Residue swaps in a minibinder against an isochorismatase-like domain protein

The target is an isochorismatase-like domain-containing protein from Pseudomonas fluorescens, and the binder is a 65-residue minibinder.

Target sequence: MHQALPIIDIQPSFTPPQWLIDGTRTLIGTLPSAATVERHDESKTPFQKQLGWHPAPDDDSLIQADRIFIKHGYAPSPQTIEFLQSLKVERVLVCGLQTDTCCLAAGFALFGRREQRQPYPHCAAH

Starting binder sequence: MSERERRYDAAFDRALAAGFRGDEAAFDAAAIEVHKNRPNDPGFDEQERTRRGYARMDEMLEARQ

A model of the two together, with the target as the first chain:
Amino acid sequence: MHQALPIIDIQPSFTPPQWLIDGTRTLIGTLPSAATVERHDESKTPFQKQLGWHPAPDDDSLIQADRIFIKHGYAPSPQTIEFLQSLKVERVLVCGLQTDTCCLAAGFALFGRREQRQPYPHCAAH
Amino acid sequence: MSERERRYDAAFDRALAAGFRGDEAAFDAAAIEVHKNRPNDPGFDEQERTRRGYARMDEMLEARQ
């Protein structure tokens, strides 16, 4: 099965556990991959106002994925989605932080938040 | 179940619903509440709730074929 690996916000500001860093690194060489990095922008994602905390505005990925994309908010950027869709894989293996927010947003972005037509049955991604 | 856990579950359900209908603003508002109310007690199973959300998404996509 053709798969891609979107890697969500494994970066110092989110203090990922070492097992997640190590596990993700073992997958990198086996799947085409894109890592996202949340860099703080209060005007787009008001983490300071809402949570009293925010990631660094200049944070970086701990994962050396094939591509690295900056984001400012829960959903991955359009450029991230475009790259992953260009791989024409049947499934995506979403990993990263946090499973109930940014990872969930990535899942919906990849499968469409609106109705979507599938032009290539073998290219559908999950 | 604690009141914090109830607020978390309600917010998570709103995030799922918003995601399925493509409402980004509603998703983001719900996600803030998910983050604020995430319990840290040992009986809370965050991964199981997330797994159910992804499973529900897969079911919806399969039904659209």

The structures here are computed, and so is every effect on binding, judged from how a structure prediction model rated the interface; nothing was measured.

The first candidate combined two swaps, G22N and A31R. Gly22 sat in a binder loop with no steady target contact, while Ala31, on helix 2, packed against the target's Tyr74 and Thr101. Binding outlook for G22N with A31R: likely negative, with a large predicted loss, so the starting design remained the current lead. The model did not settle on a placement for either new side chain, so no new contacts can be read. Arginine is long and charged where alanine was small, which may have been hard to fit, but the pair was never separated.

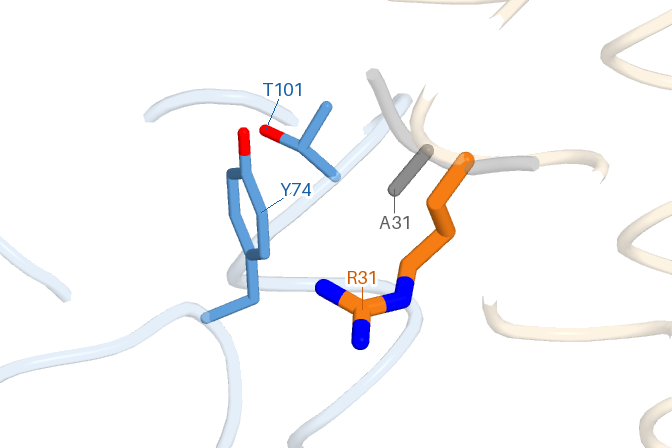
Close-up of A31R, with the old side chain in gray, the new one in orange and the target's Tyr74 and Thr101 in blue. These views use one predicted model apiece and draw its polar contacts as dashes; a bond that most other predictions lack is treated as absent in the text.

The next candidate was L61W. Leu61, near the end of helix 3, packed against Phe111 in a target loop. Variant L61W is annotated as affinity-preserving, a prediction of roughly no change, and it was not carried forward. Trp61 still packed against Phe111. One greasy side chain replaced another, which probably explains why so little changed.

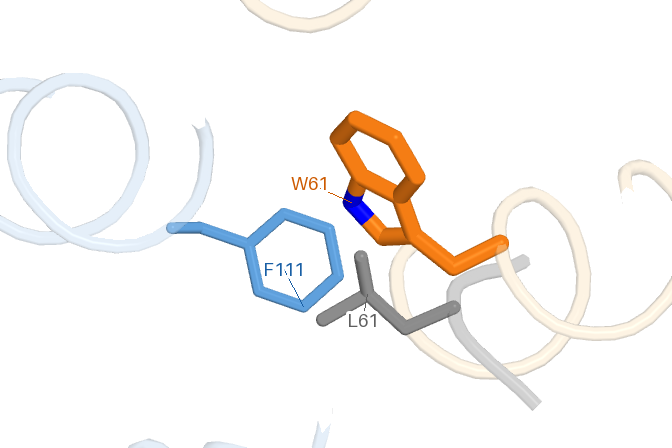
Close-up of L61W beside the target's Phe111, with the old binder laid onto the new pose.

F27W came next. Phe27, on helix 2, packed against the target's Leu104, Ala105 and Phe108. Consider F27W: relative to the current lead, the predicted affinity of this binder for the target was lowered, and the lead stayed put. The modelled position of Trp27 was too uncertain to assign contacts. Tryptophan is also aromatic but larger, so a plausible reading is that the space suits phenylalanine's size.

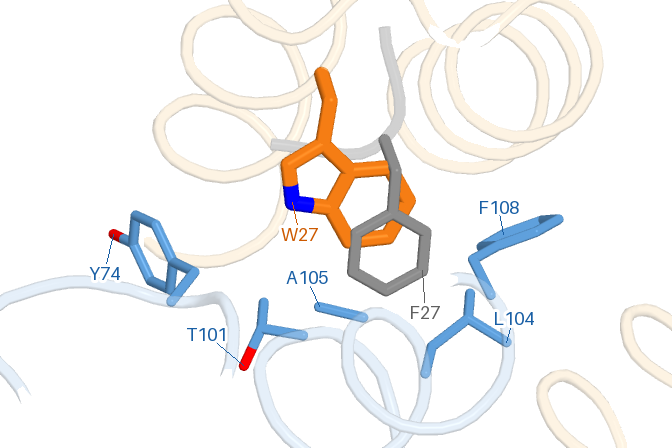
Close-up of F27W, with the target's Tyr74, Leu104, Ala105, Phe108 and Thr101 drawn.

A candidate with I32L and M57I followed. Ile32, on helix 2, packed against the target's Gln50; Met57, on helix 3, packed against Phe108 and Phe111. In this model, the two swaps appeared to leave the binder no better or worse at binding the target, and the lead was kept. Leu32 reached Leu51 as well as Gln50, while Ile57 kept Phe108 but lost Phe111. Tyr54 of the binder also gained packing against His122. All the new side chains were still hydrophobic, and small gains and losses may have cancelled.

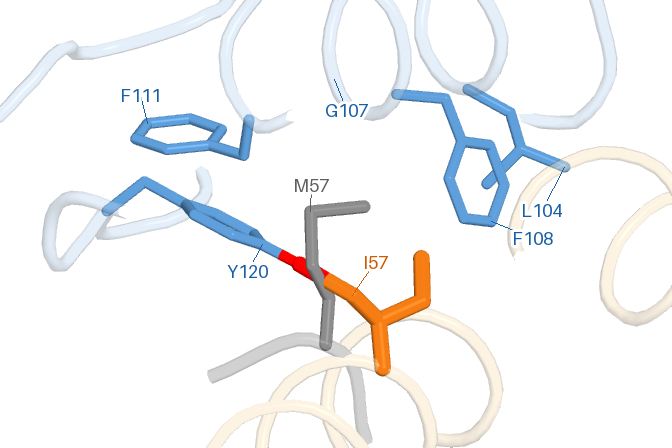
Close-up of M57I, with the target's Leu104, Gly107, Phe108, Phe111 and Tyr120 drawn.

R64V tested the far end of helix 3, where Arg64 only grazed the target's Phe111. Binding outlook for R64V: likely neutral, by prediction, so the lead did not change. Val64 had no steady contact with the target, and Tyr54 lost its packing against Leu104. The original arginine was doing little at the interface, so its removal probably cost little.

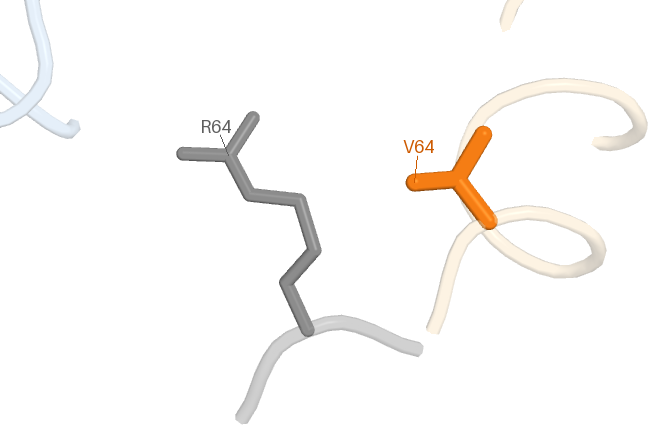
Close-up of R64V, with the old binder laid onto the new pose and no target residue close enough to be drawn.

A15Y changed a small residue on helix 1. Ala15 came only marginally near the target's Phe108. Variant A15Y is annotated as affinity-lowering, a plain predicted loss, and it was set aside. Tyr15 had no reliably modelled placement. A bulky ring in place of a methyl group may simply have lacked room.

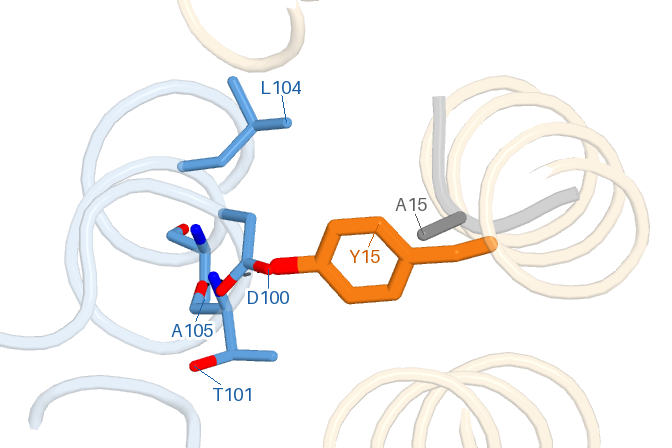
Close-up of A15Y, with the target's Asp100, Thr101, Leu104 and Ala105 drawn.

F27Q returned to Phe27 and its packing against Leu104, Ala105 and Phe108. Consider F27Q: relative to the current lead, predicted affinity was lowered, and the swap was not kept. As with tryptophan, the model gave no dependable position for the new side chain. Glutamine is polar and lacks a ring, so it was probably a poor match for this hydrophobic patch.

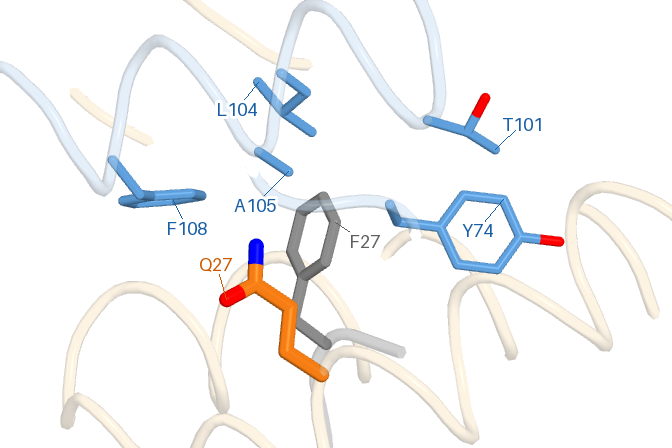
Close-up of F27Q, with the target's Tyr74, Thr101, Leu104, Ala105 and Phe108 drawn.

E46V concerned helix 3. Glu46 hydrogen-bonded to the target's Thr99, but it also packed against Asp100, placing two negative charges close together. In this model, E46V appeared to leave the binder better at binding the target, and it became the current lead. Val46 kept the packing against Asp100 without the charge. Tyr54 gained packing against Thr99 and a hydrogen bond to its backbone, while Thr50 lost its hydrogen bond to Thr99 and Leu16 its packing against Leu104. Relief of the charge repulsion is the likeliest reason for the gain.

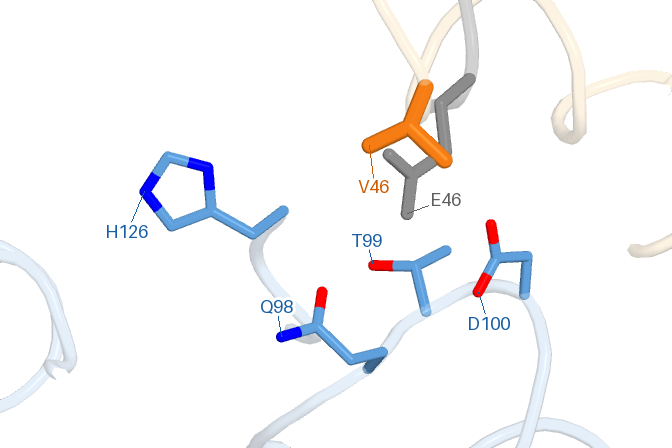
Close-up of E46V, with the target's Gln98, Thr99, Asp100 and His126 drawn.

H35E was tried on that new lead. His35, on helix 2, packed against the target's Leu51. Binding outlook for H35E: likely positive, a plain predicted improvement, and the swap was carried forward. Glu35 packed against Leu51, Tyr74 and Thr101 and hydrogen-bonded to Tyr74. Elsewhere, Leu16 regained Leu104 and Val46 picked up Ala125. The added polar contact with Tyr74 probably helped.

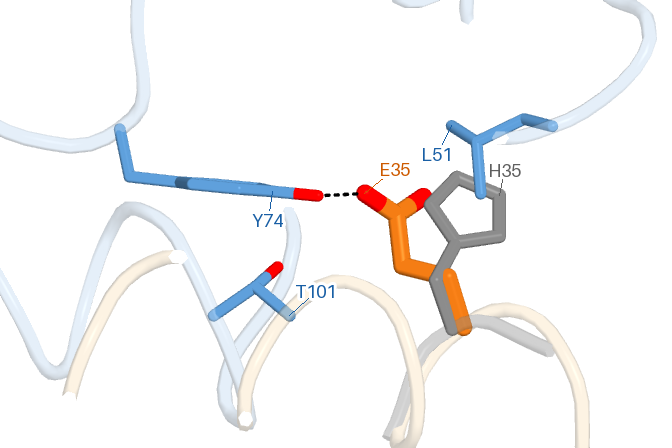
Close-up of H35E, with the target's Leu51, Tyr74 and Thr101 drawn.

The next candidate joined A17E and D58T. Ala17, on helix 1, had no steady target contact, and Asp58, on helix 3, only brushed Gln118 and Pro119. Variant A17E with D58T is annotated as affinity-enhancing, again by prediction, and both swaps entered the current lead. Yet Glu17 still had no steady contact, and Thr58 merely skimmed Gln118. Phe27 gained Tyr74 but lost Phe108, and Val46 lost its packing against Asp100 and Ala125. These contacts do not explain the improvement, nor can it be assigned to either swap.

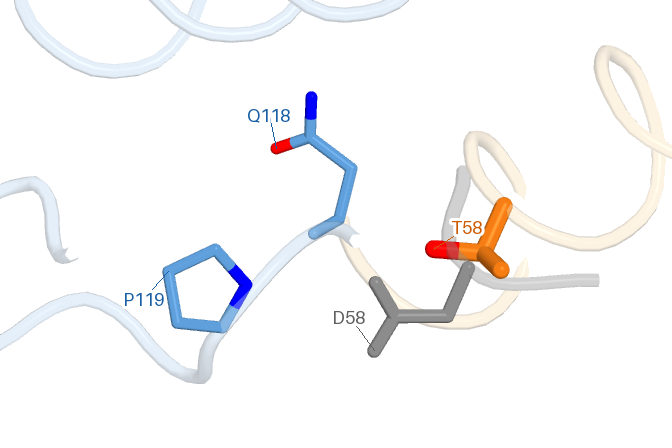
Close-up of D58T, with the target's Gln118 and Pro119 drawn.

Y54Q addressed Tyr54, in the middle of helix 3, which packed against the target's Leu104 and hydrogen-bonded to the backbone of Thr99 and Leu104. Consider Y54Q: relative to the current lead, predicted affinity was lowered by a large margin, and the lead was unchanged. Gln54 packed against His122 instead, with none of the earlier contacts. Glutamine can form hydrogen bonds, but it has no aromatic ring, and here it apparently could not replace tyrosine's combination of the two.

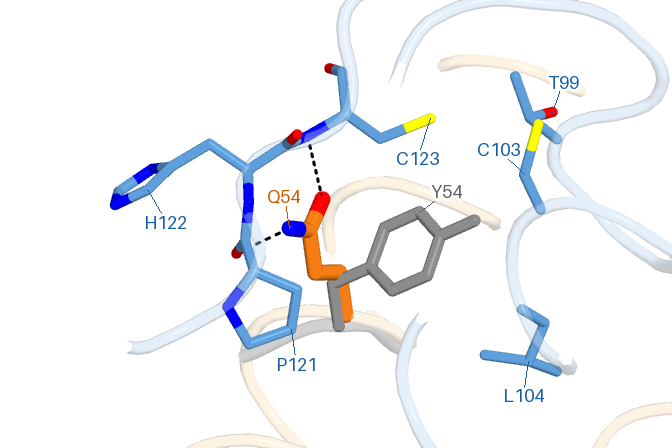
Close-up of Y54Q, with the target's Thr99, Cys103, Leu104, Pro121, His122 and Cys123 drawn.

K36S and L61P were tried together. Lys36, on helix 2, packed against the target's Leu51; Leu61, on helix 3, packed against Phe108 and Phe111. In this model, the pair appeared to leave the binder far worse at binding the target, and neither swap was kept. Ser36 had only slight contact with Gln50 and Leu51, and Pro61 had no steady contact. Thr50 also lost its hydrogen bond to Thr99. Proline tends to disrupt helices and serine is short, so either could have contributed; the pair leaves that open.

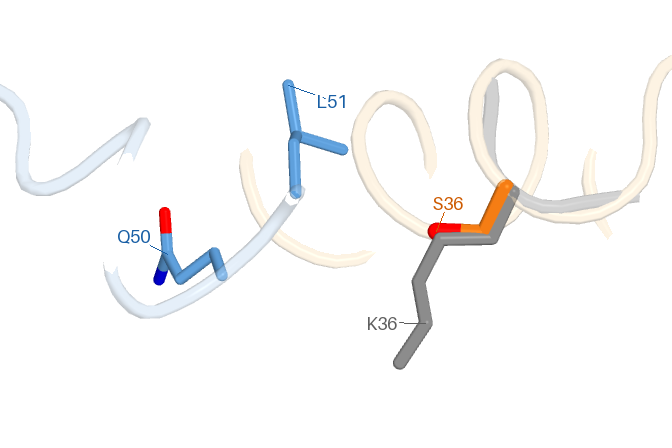
Close-up of K36S, with the target's Gln50 and Leu51 drawn.

Y54K put a positive charge where Tyr54 packed against Leu104 and hydrogen-bonded to the backbone of Thr99 and Leu104. Binding outlook for Y54K: likely negative, with a large predicted loss, so the lead held. Lys54 made only faint contact with Pro121 and His122, and Met57 lost Gly107. Lysine, like glutamine, lacks the aromatic ring, which likely matters here.

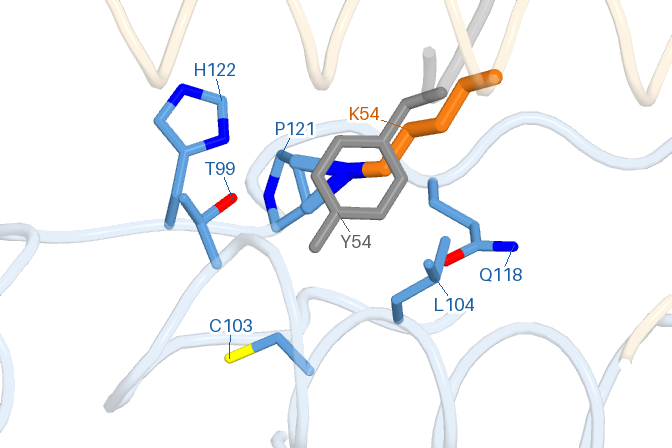
Close-up of Y54K, with the target's Thr99, Cys103, Leu104, Gln118, Pro121 and His122 drawn.

M57L was a subtler change. Met57, on helix 3, now packed against the target's Gly107 and Phe108. Variant M57L is annotated as strongly affinity-lowering, by prediction, and was discarded. Leu57 kept Phe108 and gained Phe111 but lost Gly107, while Phe27 exchanged Tyr74 for Phe108. Those contacts do not account for so large a drop; methionine's longer, more flexible chain may have fitted better.

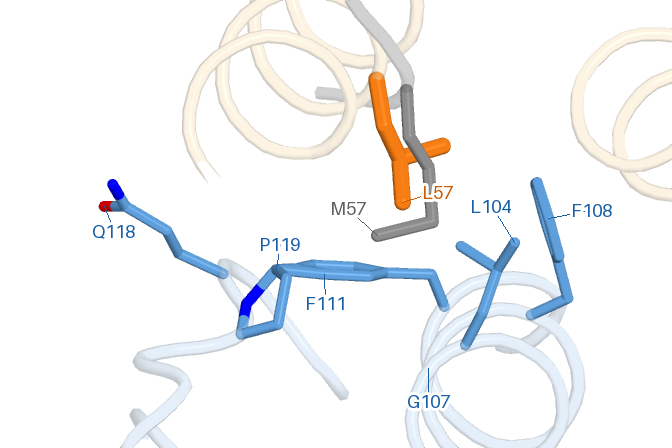
Close-up of M57L, with the target's Leu104, Gly107, Phe108, Phe111, Gln118 and Pro119 drawn.

R38A came together with Q65N. Arg38, in a binder loop, formed a salt bridge with the target's Asp100; Gln65, at the binder's end, had no steady contact. Consider the pair: relative to the current lead, predicted affinity was lowered by a large margin, and the lead stayed in place. Neither Ala38 nor Asn65 made steady contact, and Thr50 lost its hydrogen bond to Thr99. Loss of the salt bridge is a likely cause, though the two swaps were not tested apart.

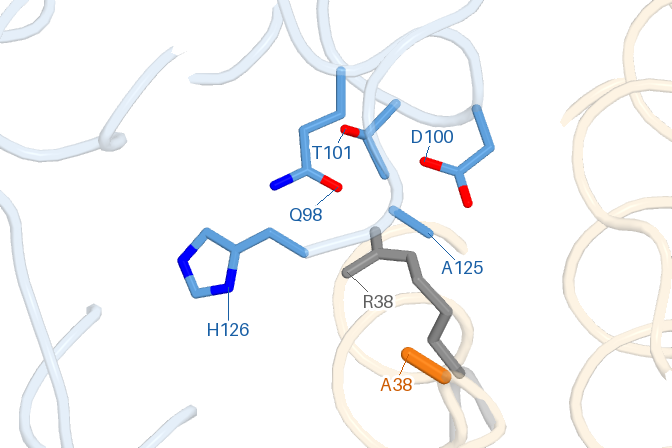
Close-up of R38A, with the target's Gln98, Asp100, Thr101, Ala125 and His126 drawn.

V34Y enlarged Val34, on helix 2, which packed against the target's Asp100 and Thr101. In this model, V34Y appeared to leave the binder far worse at binding the target, so valine was retained. Tyr34 kept both packing contacts and even added a hydrogen bond to the backbone of Asp100. However, Tyr8 lost its packing against Asp100 and Ala31 lost Thr101. The bulkier side chain may have disturbed its neighbors, a cost that one new hydrogen bond did not offset.

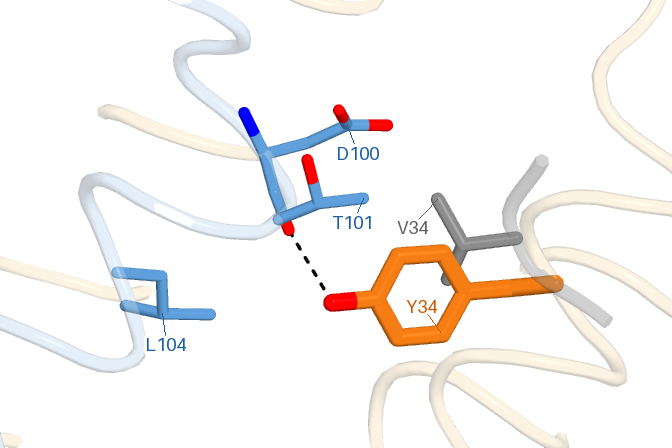
Close-up of V34Y, with the target's Asp100, Thr101 and Leu104 drawn.

E35Q and L61F formed the next candidate. Glu35 packed against the target's Leu51, Tyr74 and Thr101 and hydrogen-bonded to Tyr74; Leu61 packed against Phe108 and Phe111. Binding outlook for E35Q with L61F: likely positive, a plain predicted gain, and both swaps joined the current lead. Gln35 kept every one of those contacts, while Phe61 added Gly112 to its own. The larger aromatic surface at 61 may have helped, but the gain belongs to the pair.

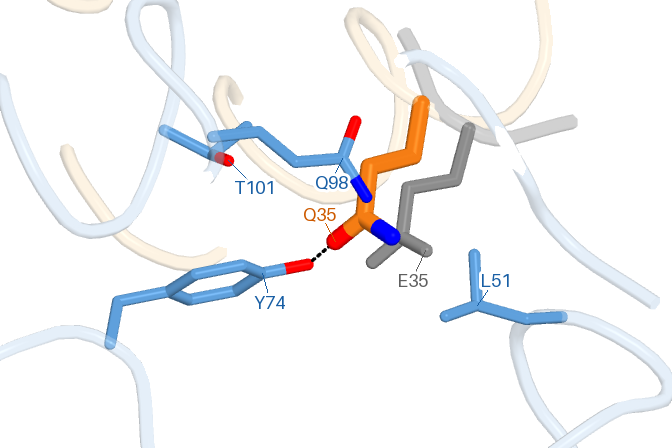
Close-up of E35Q, with the target's Leu51, Tyr74, Gln98 and Thr101 drawn.

R38V revisited Arg38, which now hydrogen-bonded to the target's Gln98 as well as forming its salt bridge with Asp100. Variant R38V is annotated as affinity-lowering, a plain predicted loss, and arginine stayed. Val38 had no steady target contact. An uncharged, hydrophobic side chain cannot form a salt bridge with Asp100, which probably explains the drop.

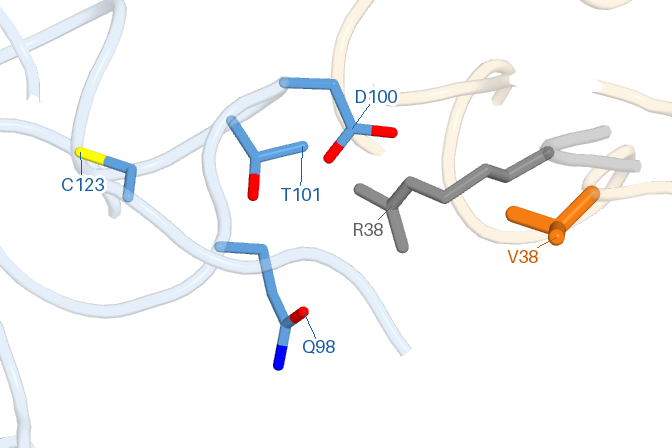
Close-up of R38V, with the target's Gln98, Asp100, Thr101 and Cys123 drawn.

R38Q kept polarity at the same position but removed the charge that Arg38 used with Asp100, alongside its hydrogen bond to Gln98. Consider R38Q: relative to the current lead, predicted affinity was lowered, and the swap was not adopted. Gln38 hydrogen-bonded to Asp100 and His126 and packed against His126. Even with those contacts, the loss suggests that a positive charge facing Asp100 is worth more than hydrogen bonding alone.

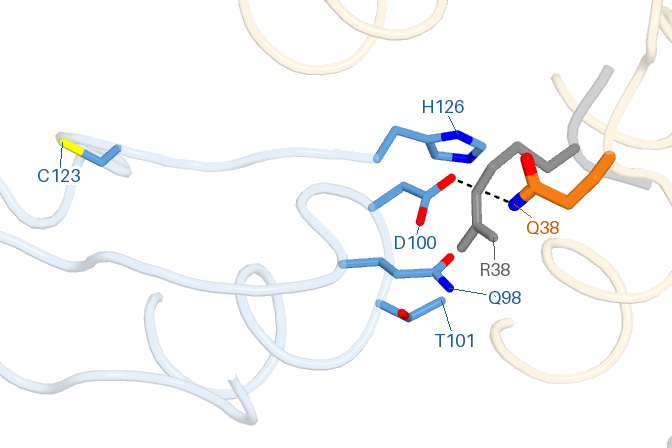
Close-up of R38Q, with the target's Gln98, Asp100, Thr101, Cys123 and His126 drawn.

The overall best design was therefore the lead set by E35Q with L61F. It carries A17E, H35Q, E46V, D58T and L61F relative to the start, and its predicted binding is far better.

Final binder sequence: MSERERRYDAAFDRALEAGFRGDEAAFDAAAIEVQKNRPNDPGFDVQERTRRGYARMTEMFEARQ

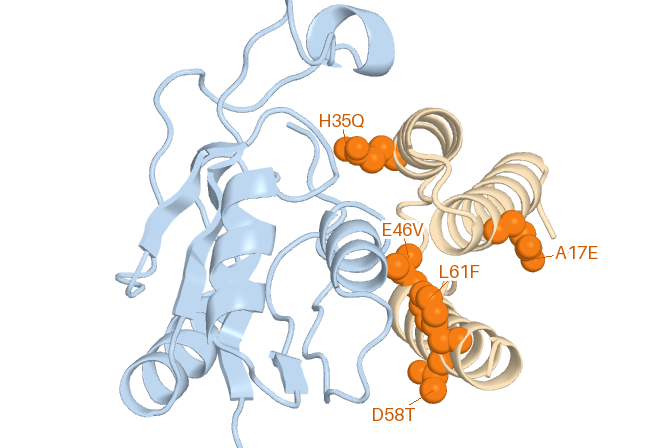
The whole final complex, with the target in pale blue, the binder in pale orange and the side chains that differ from the start as orange spheres.

What does this target want from a binder? The predictions favor an aromatic residue with a hydroxyl group at position 54, where tyrosine both packs against Leu104 and hydrogen-bonds to the backbone of Thr99 and Leu104; glutamine and lysine both fared much worse. They favor arginine at 38, paired with Asp100, since valine and glutamine each lost ground. Near that same Asp100, a negative charge at position 46 is best avoided.

The hydrophobic patch around Leu104, Ala105 and Phe108 favors phenylalanine at 27, over both a larger aromatic and a polar residue. At 57, methionine was clearly preferred to leucine in the later lead, although isoleucine, tested earlier alongside I32L, made little difference. Position 61 accepts large hydrophobic side chains against Phe111; phenylalanine is promising there, but its benefit was seen only together with E35Q. At 35, a side chain that can hydrogen-bond to Tyr74 while packing against Leu51 is favored, and both glutamate and glutamine fit that description.

Bulk needs care where helices 1 and 2 lie close to the target: tyrosine at 15 or 34 was unfavorable, and arginine at 31 is suspect, though it was tried only with G22N. Proline at 61 and serine at 36 also deserve caution, with their separate effects unknown. Finally, A17E with D58T is a reminder that a predicted gain can arrive without a visible contact to explain it.